Nanobody mutations at the surface of a YCII-related protein

An arginine on a loop of the target, a YCII-related domain-containing protein from Bacillota, faced two aspartates of the starting nanobody at once. Beside it lay strands and a helical surface rich in hydrophobic side chains. All structures and outcomes below were computed, not measured, with effects on binding inferred from models of the complex.

Target sequence: MLFMLIVKASKNSEAGNLPPVELMQAMTQFNENLVQAGVRIMARGLHPSSNALRISYPIAGGEPVIMEGPFSEPKDLIAGFILIDVQSKEEAVYWAKRMPDPQGYGEGEIELRQVF

Starting nanobody: DVQLVESGGGLVNPGGSLRLSCAASGRPVSTLDTGWFRQAPGKEREFVVAITVDGDTDDAVSLEGRFTISRDNAKNTVYLQINSLRPEDTAVYYCASQPDFFLIALYSPKYYQYWGQGTLVTVSS

Backbone model:
């Protein structure tokens, strides 16, 4: 079963500010634990939204509208993700609950989503 | 601790090719993100290319795909293939690695914990 741990952006991640060193070390250990358990498919970070485009379709059947970043609502943005392959939703929740705060500064949020 | 030793630098003609090696010890390269950086005289250290633990690659757009990274886990070695060499490619080339932390920009040298001593590539004019 495929699940995605989606890391939401923060004001600090959008500004290019590093999380605390202790957090980076805890996340490294968590990622190693996922690999050792054989459940990690991939993990990647995304550039801040200043490097991004949004393409919207405001009129049905019409031309797309392109908006360049940066975008103002970090919780509507993704900073990164981990794709995992687990035996059950309960196992996915087990890993999600054990993920360290990925952003720090009281700004962290992750979303667990099942992949089709 | 991880130790990195670069080799394969030298003098090459414009349009030539060169393969640099980064031999690692202390940890498997399969557990590390590994990148290549270069520093020309009087310039800041700049990102060339990196490979993640998962085998994904990221390269500097300004280098037009002339630089290719690969990894040999059995030899615990990372390679940099440099094609169509130009005089502006003259620099000291550094191998760097870090434990996997996927929210860090692979192009930033200040996030890498381990560095080699560098190998000089000179492209004749």
């Amino acid at each position: 079963m495929l699940f995605m741990l989606i890391v939401k952006a923060s004001k600090n991640s959008e500004a290019g500010n590093l999380p605390p060193v202790e957090l980076m070390q805890a996340m490294t250990q968590f990622n190693e634990n996922l690999v050792q358990a054989g459940v990690r498919i991939m993990a990647r970070g995304l550039h801040p939204s200043s490097n991004a485009l949004r393409i919207s379709y405001p009129i049905a059947g019409g031309e797309p509208v392109i908006m360049e970043g940066p975008f103002s609502e970090p919780k509507d943005l993704i900073a990164g993700f981990i794709l995992i392959d687990v035996q059950s939703k309960e196992e996915a929740v087990y890993w999600a609950k054990r993920m360290p705060d990925p952003q720090g500064y009281g700004e962290g949020e992750i979303e667990l989503r099942q992949v089709f | 601790d991880v130790q990195l030793v670069e080799s394969g630098g030298g003098l090459v003609n414009p349009g030539g090719s060169l393969r640099l090696s980064c031999a690692a010890s202390g940890r498997p390269v399969s557990t590390l993100d590994t990148g290549w950086f270069r520093q020309a005289p009087g310039k800041e250290r700049e990102f060339v290319v990196a490979i993640t633990v998962d085998g994904d690659t990221d390269d500097a757009v300004s280098l037009e795909g002339r630089f290719t990274i690969s990894r040999d886990n059995a030899k615990n070695t990372v390679y940099l293939q440099i094609n169509s060499l130009r005089p502006e490619d003259t620099a000291v080339y550094y191998c760097a690695s870090q434990p996997d932390f996927f929210l860090i920009a692979l192009y930033s040298p200040k996030y890498y914990q381990y560095w080699g001593q560098g190998t000089l590539v000179t492209v004749s004019s």

Numbering is sequential along each chain, rather than by an antibody scheme. The arginine was target Arg40, salt-bridged to binder Asp54 in CDR2 and Asp100 in CDR3. Further along CDR3, binder Phe101 lay against target Pro19, Met24 and Met27, while binder Phe102 and Leu103 reached the strands. Each mutant was compared with the template, the best design up to that point.

1. Y107D/Y111H, in CDR3, was favored by the calculation and became the template. Binder Tyr107 had rested on target His47, which the shorter aspartate only grazed. Binder His111 kept the tyrosine's packing on target Leu18 and added a hydrogen bond to the backbone of target Gly16, a possible source of the gain.

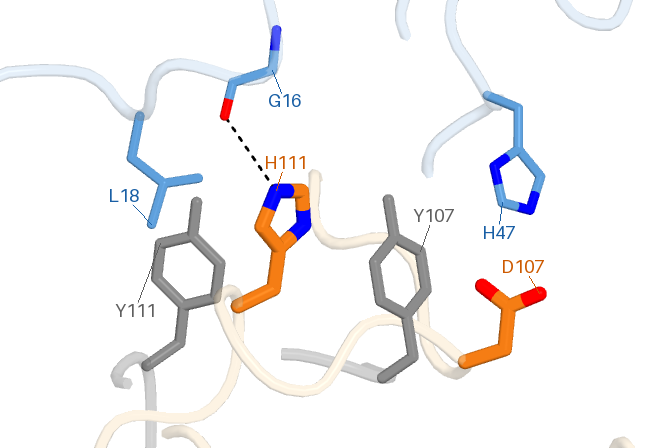
Y107D/Y111H near target Gly16, Leu18 and His47, with old side chains gray, new ones orange and target residues blue. In every panel, a dashed line is a polar contact in that particular model; the text goes by what most predictions agree on, which may be fewer bonds.

2. The calculation disfavored R27N/F102L. In CDR1, neutral Asn27 lost the arginine's salt bridge to target Glu32. Binder Leu102 retained a backbone hydrogen bond with target Gly45 but no longer reached target Val7, Met27 or Met99. Either loss could have been responsible, and the template stood.

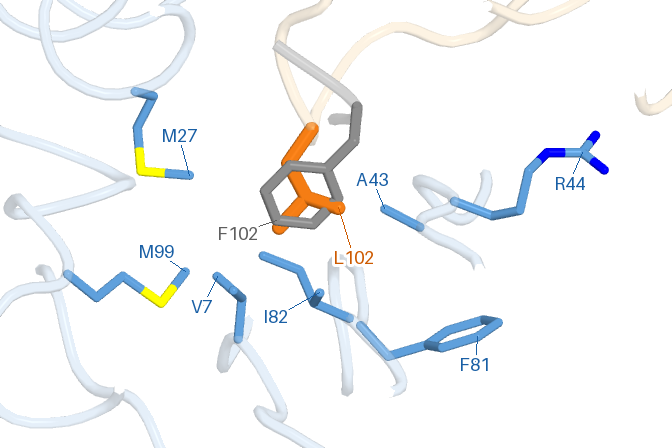
F102L among target Val7, Met27, Phe81, Ile82 and Met99.

3. F102G/L103I was favored and carried forward. Binder Gly102 gave up the phenylalanine's extensive packing, and its backbone hydrogen bond moved from target Gly45 to Arg44. Binder Ile103 added target Arg44 to the leucine's contacts with Val7 and Gly80, while the backbone of binder Phe101 gained a bond to target Asn31. Removing the ring may have let CDR3 settle differently against the strands.

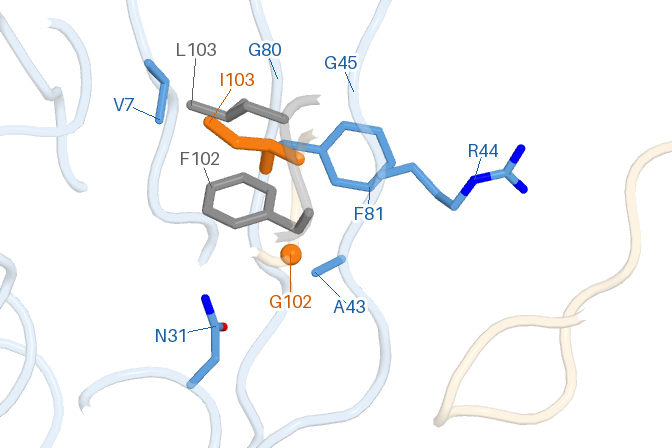
F102G/L103I beside target Val7, Asn31, Arg44, Gly45 and Gly80.

4. G102T/I103Q was strongly disfavored. Binder Thr102 hydrogen-bonded to target Asn31 and touched Ile82, but its backbone bond reverted to target Gly45. Binder Gln103 traded packing on target Arg44 and Gly80 for hydrogen bonds to target Pro102 and Gln103. These polar contacts apparently could not replace the fit of glycine and isoleucine.

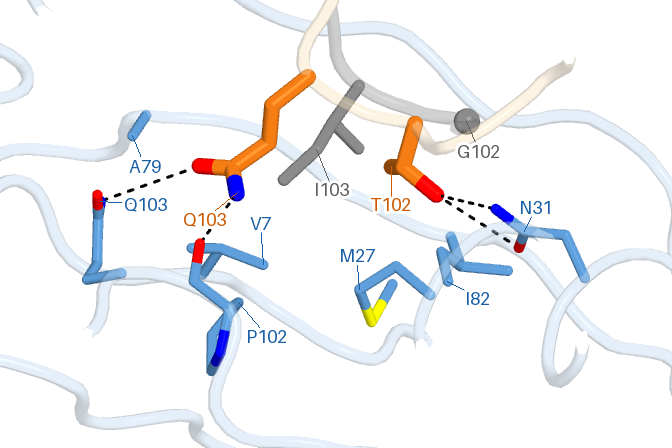
G102T/I103Q near target Val7, Asn31, Ile82, Pro102 and Gln103.

5. The calculation weighed heavily against D54L/D100S. Both mutations removed a carboxylate paired with target Arg40, and leucine also lacked a polar group to replace the aspartate's bond to the backbone of target Ala43. No reliable binding mode emerged, plausibly because the arginine had lost both partners.

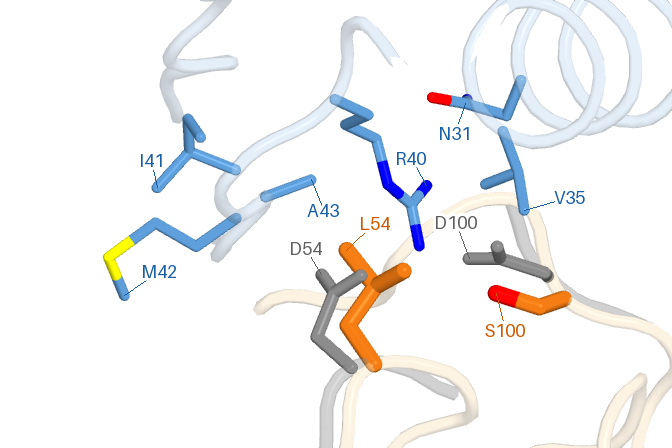
D54L/D100S laid onto the earlier design's pose, near target Arg40, Met42 and Ala43.

6. D54S/G102N was also disfavored by a wide margin. Binder Ser54 could not form a salt bridge with target Arg40, and binder Asn102 introduced a polar side chain where glycine had bonded to target Arg44 through its backbone. The complex was too uncertain to show which mattered more.

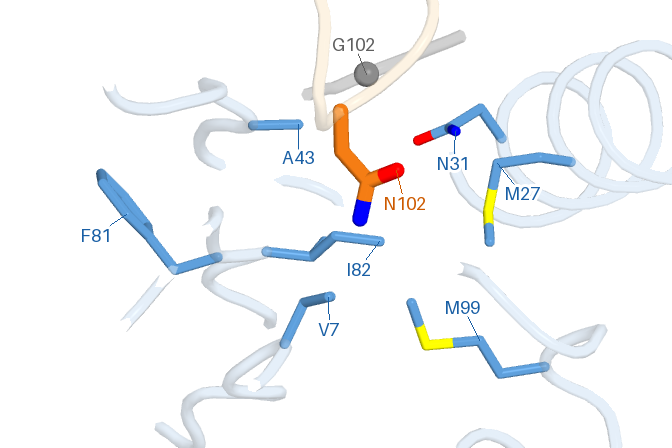
G102N near target Val7, Met27, Asn31 and Phe81.

7. D54N/P99Q/D100N proved strongly disfavored. The amides kept the aspartates' shape but neutralized both partners of target Arg40. Replacing binder Pro99, which had touched target Thr28, may also have loosened CDR3. The nanobody could not be placed with confidence, and the template remained mutant 3.

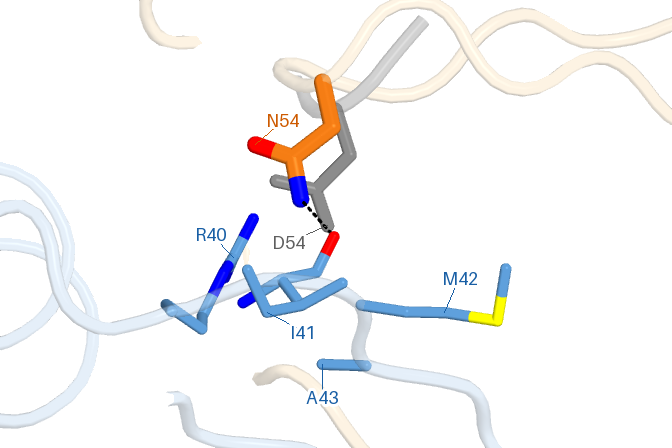
D54N beside target Arg40, Ile41, Met42 and Ala43.

8. D33N/S108E, in CDR1 and CDR3 respectively, was favored by the calculation and replaced the template. Neither position touched the target consistently before or after. Binder Phe101 regained a contact with target Pro19, but the contacts otherwise left the improvement unexplained.

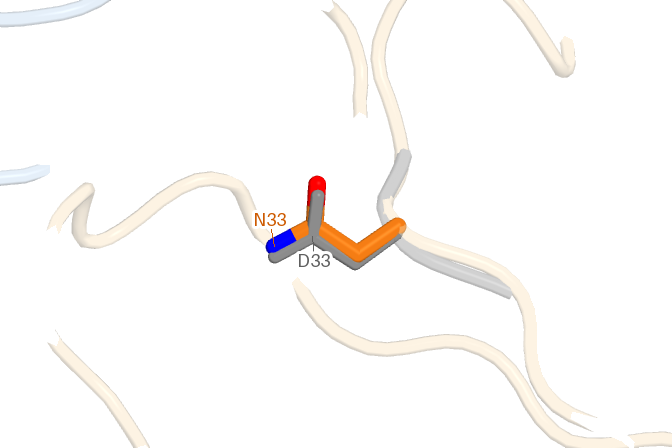
D33N, with no target residue near enough to be drawn.

9. The calculation was indifferent to P28T/F101H, so the template was kept. Binder position 28, in CDR1, made no lasting contact in either form. Binder His101 lost target Pro19 but preserved the packing on Met24 and Met27 and the backbone bond to Asn31, suggesting that a smaller, more polar ring sufficed.

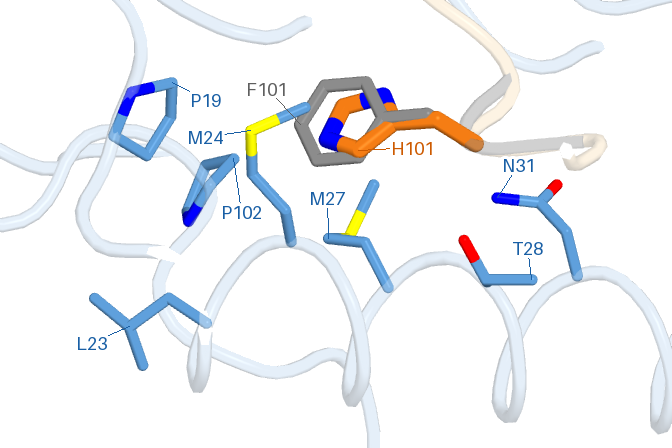
F101H against target Pro19, Met24, Met27 and Asn31.

10. F101W/D107G was sharply disfavored. Binder Trp101 kept the phenylalanine's contacts and added target Thr28, while binder Gly107 lost a marginal contact with target His47. Binder Ile103 and Ile104 came away from target Arg44 and Leu18, respectively. The larger ring or the more flexible backbone may have unsettled the loop.

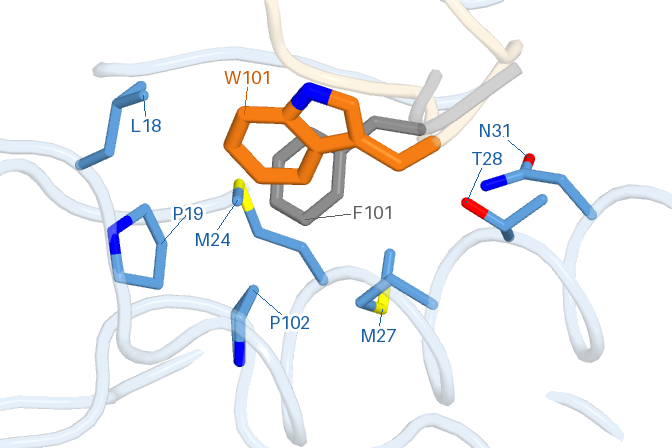
F101W near target Pro19, Met24, Met27 and Thr28.

11. V53P/I104Y was neither favored nor disfavored, and was not retained. Binder position 53 in CDR2 remained peripheral. Binder Tyr104 spread from target Leu18 onto Pro19, Met24 and Met27 and bonded to the backbone of target Pro102. However, binder Phe101 lost target Pro19 and Met27, so the two rings seemed to compete for one surface.

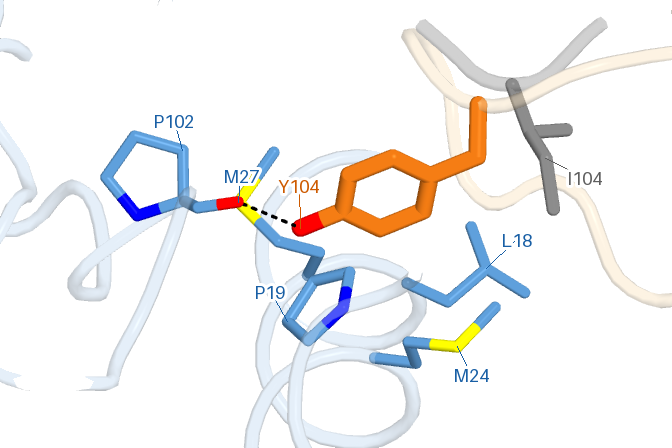
I104Y near target Leu18, Pro19, Met24, Met27 and Pro102.

12. D54N/H111P came out level with the template, which was kept. Binder Asn54 exchanged the salt bridge for hydrogen bonds to target Arg40 and its backbone. Binder Pro111 left target Leu18, where binder Lys110 took over. An amide at 54 was thus tolerated with Asp100 present, implicating the other mutations of mutant 7 or their combination with D54N.

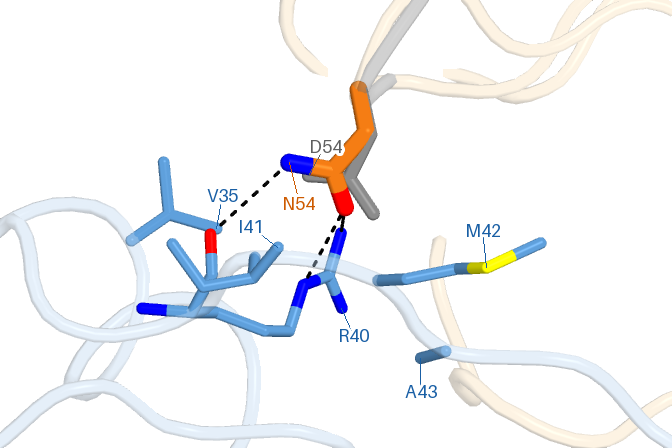
D54N near target Val35, Arg40, Met42 and Ala43.

13. The calculation strongly disfavored P99Y/G102F. Binder Tyr99 reached target Val21, Met24, Gln25 and Thr28, where proline had hardly made contact, and binder Phe102 recovered much of its original packing. Yet its backbone bond returned to target Gly45, and target Arg44 lost both the packing of binder Ile103 and a salt bridge with binder Asp58. The added bulk probably shifted the nanobody.

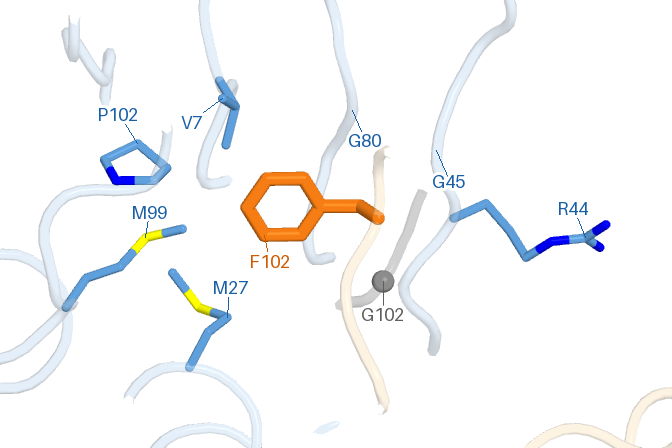
G102F, with the old binder laid onto the new pose, near target Val7, Met27, Arg44 and Gly45.

14. D100E/I103Q was heavily disfavored. Binder Glu100 kept its charge, but the longer side chain merely lay against target Arg40 without a salt bridge. Binder Gln103 again bonded to target Pro102 and Gln103 instead of packing on Arg44 and Gly80, and binder Gly102 lost its backbone bond. Either mutation could have accounted for the decline.

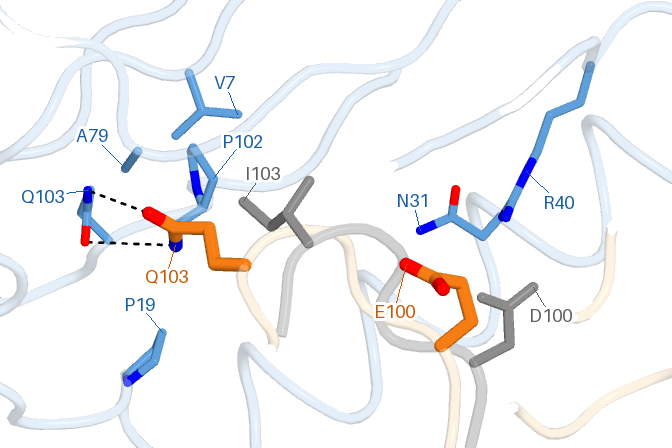
D100E/I103Q near target Val7, Asn31, Arg40, Pro102 and Gln103.

15. F101H/I104R/P109A was favored by the calculation and adopted. Binder His101 behaved as in mutant 9, binder Arg104 packed on target Leu18 as isoleucine had, and binder position 109 stayed clear of the target. The earlier neutral result with histidine hinted at a contribution from the other two mutations, but the contacts offered no explanation.

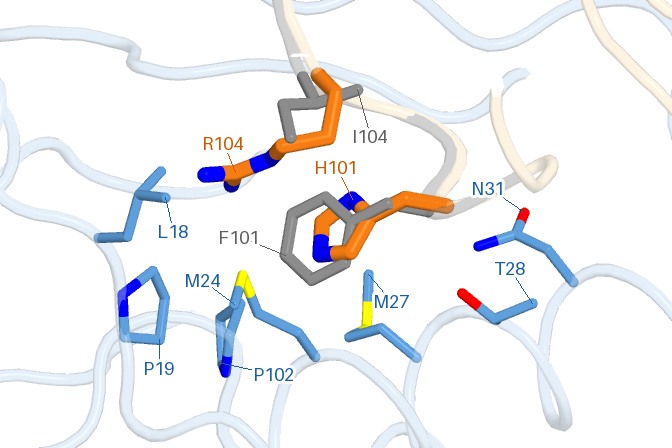
F101H/I104R near target Leu18, Met24, Met27 and Asn31.

16. D56N/G102F was disfavored by a large margin. In CDR2, Asn56 loosened the aspartate's contact with target Met42. Binder Phe102 regained all its starting contacts, but binder Ile103 lost target Arg44 and Gly80, and binder His101 lost its bond to target Asn31. As in mutant 13, the ring appeared to pack at its neighbors' expense.

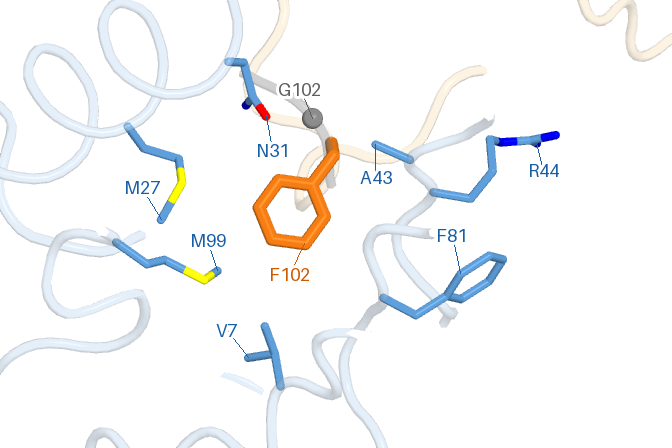
G102F among target Val7, Met27, Arg44, Phe81 and Met99.

17. The calculation went strongly against D54H/D107L. The mutations removed the carboxylates that, in the template, formed a salt bridge with target Arg40 and a hydrogen bond with target His47. No dependable arrangement of the complex was obtained, so the two losses could not be separated.

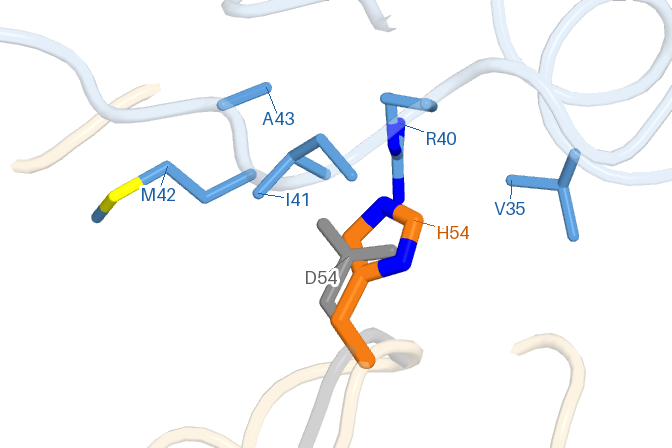
D54H laid onto the earlier design's pose, near target Val35, Arg40 and Met42.

Mutant 15 was the best design overall, combining D33N/F101H/F102G/L103I/I104R/Y107D/S108E/P109A/Y111H. It was strongly favored over the starting nanobody, and its interface was predicted with confidence.

Final sequence: DVQLVESGGGLVNPGGSLRLSCAASGRPVSTLNTGWFRQAPGKEREFVVAITVDGDTDDAVSLEGRFTISRDNAKNTVYLQINSLRPEDTAVYYCASQPDHGIRALDEAKHYQYWGQGTLVTVSS

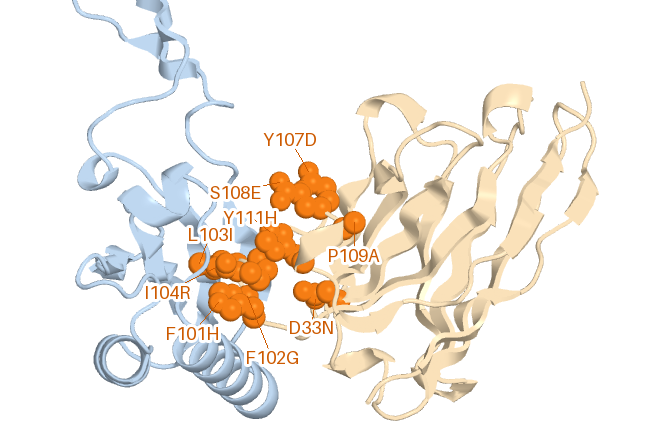
The final complex, with the target pale blue, the binder pale orange and side chains that differ from the start as orange spheres.

The predictions favored a binder that met the target's arginines with short acidic side chains: Asp54 and Asp100 at target Arg40, and Asp58 at target Arg44. Asparagine was tolerated at binder position 54, whereas every mutant that altered Asp100 was strongly disfavored. Against the strands, the preferred pair was binder Gly102, bonded to target Arg44 through its backbone, and hydrophobic Ile103, packed on target Val7, Arg44 and Gly80. A ring of modest size, phenylalanine or histidine, suited binder position 101 over target Met24 and Met27. At the margins, the best design kept binder Arg27 at target Glu32, Asp107 at target His47, and Arg104 and His111 on target Leu18.

Because mutations came in groups, these preferences remained inferences. The predictions argued against neutralizing both partners of target Arg40, restoring a side chain at binder position 102, placing glutamine at 103, or adding bulk to CDR3 that displaced neighboring contacts.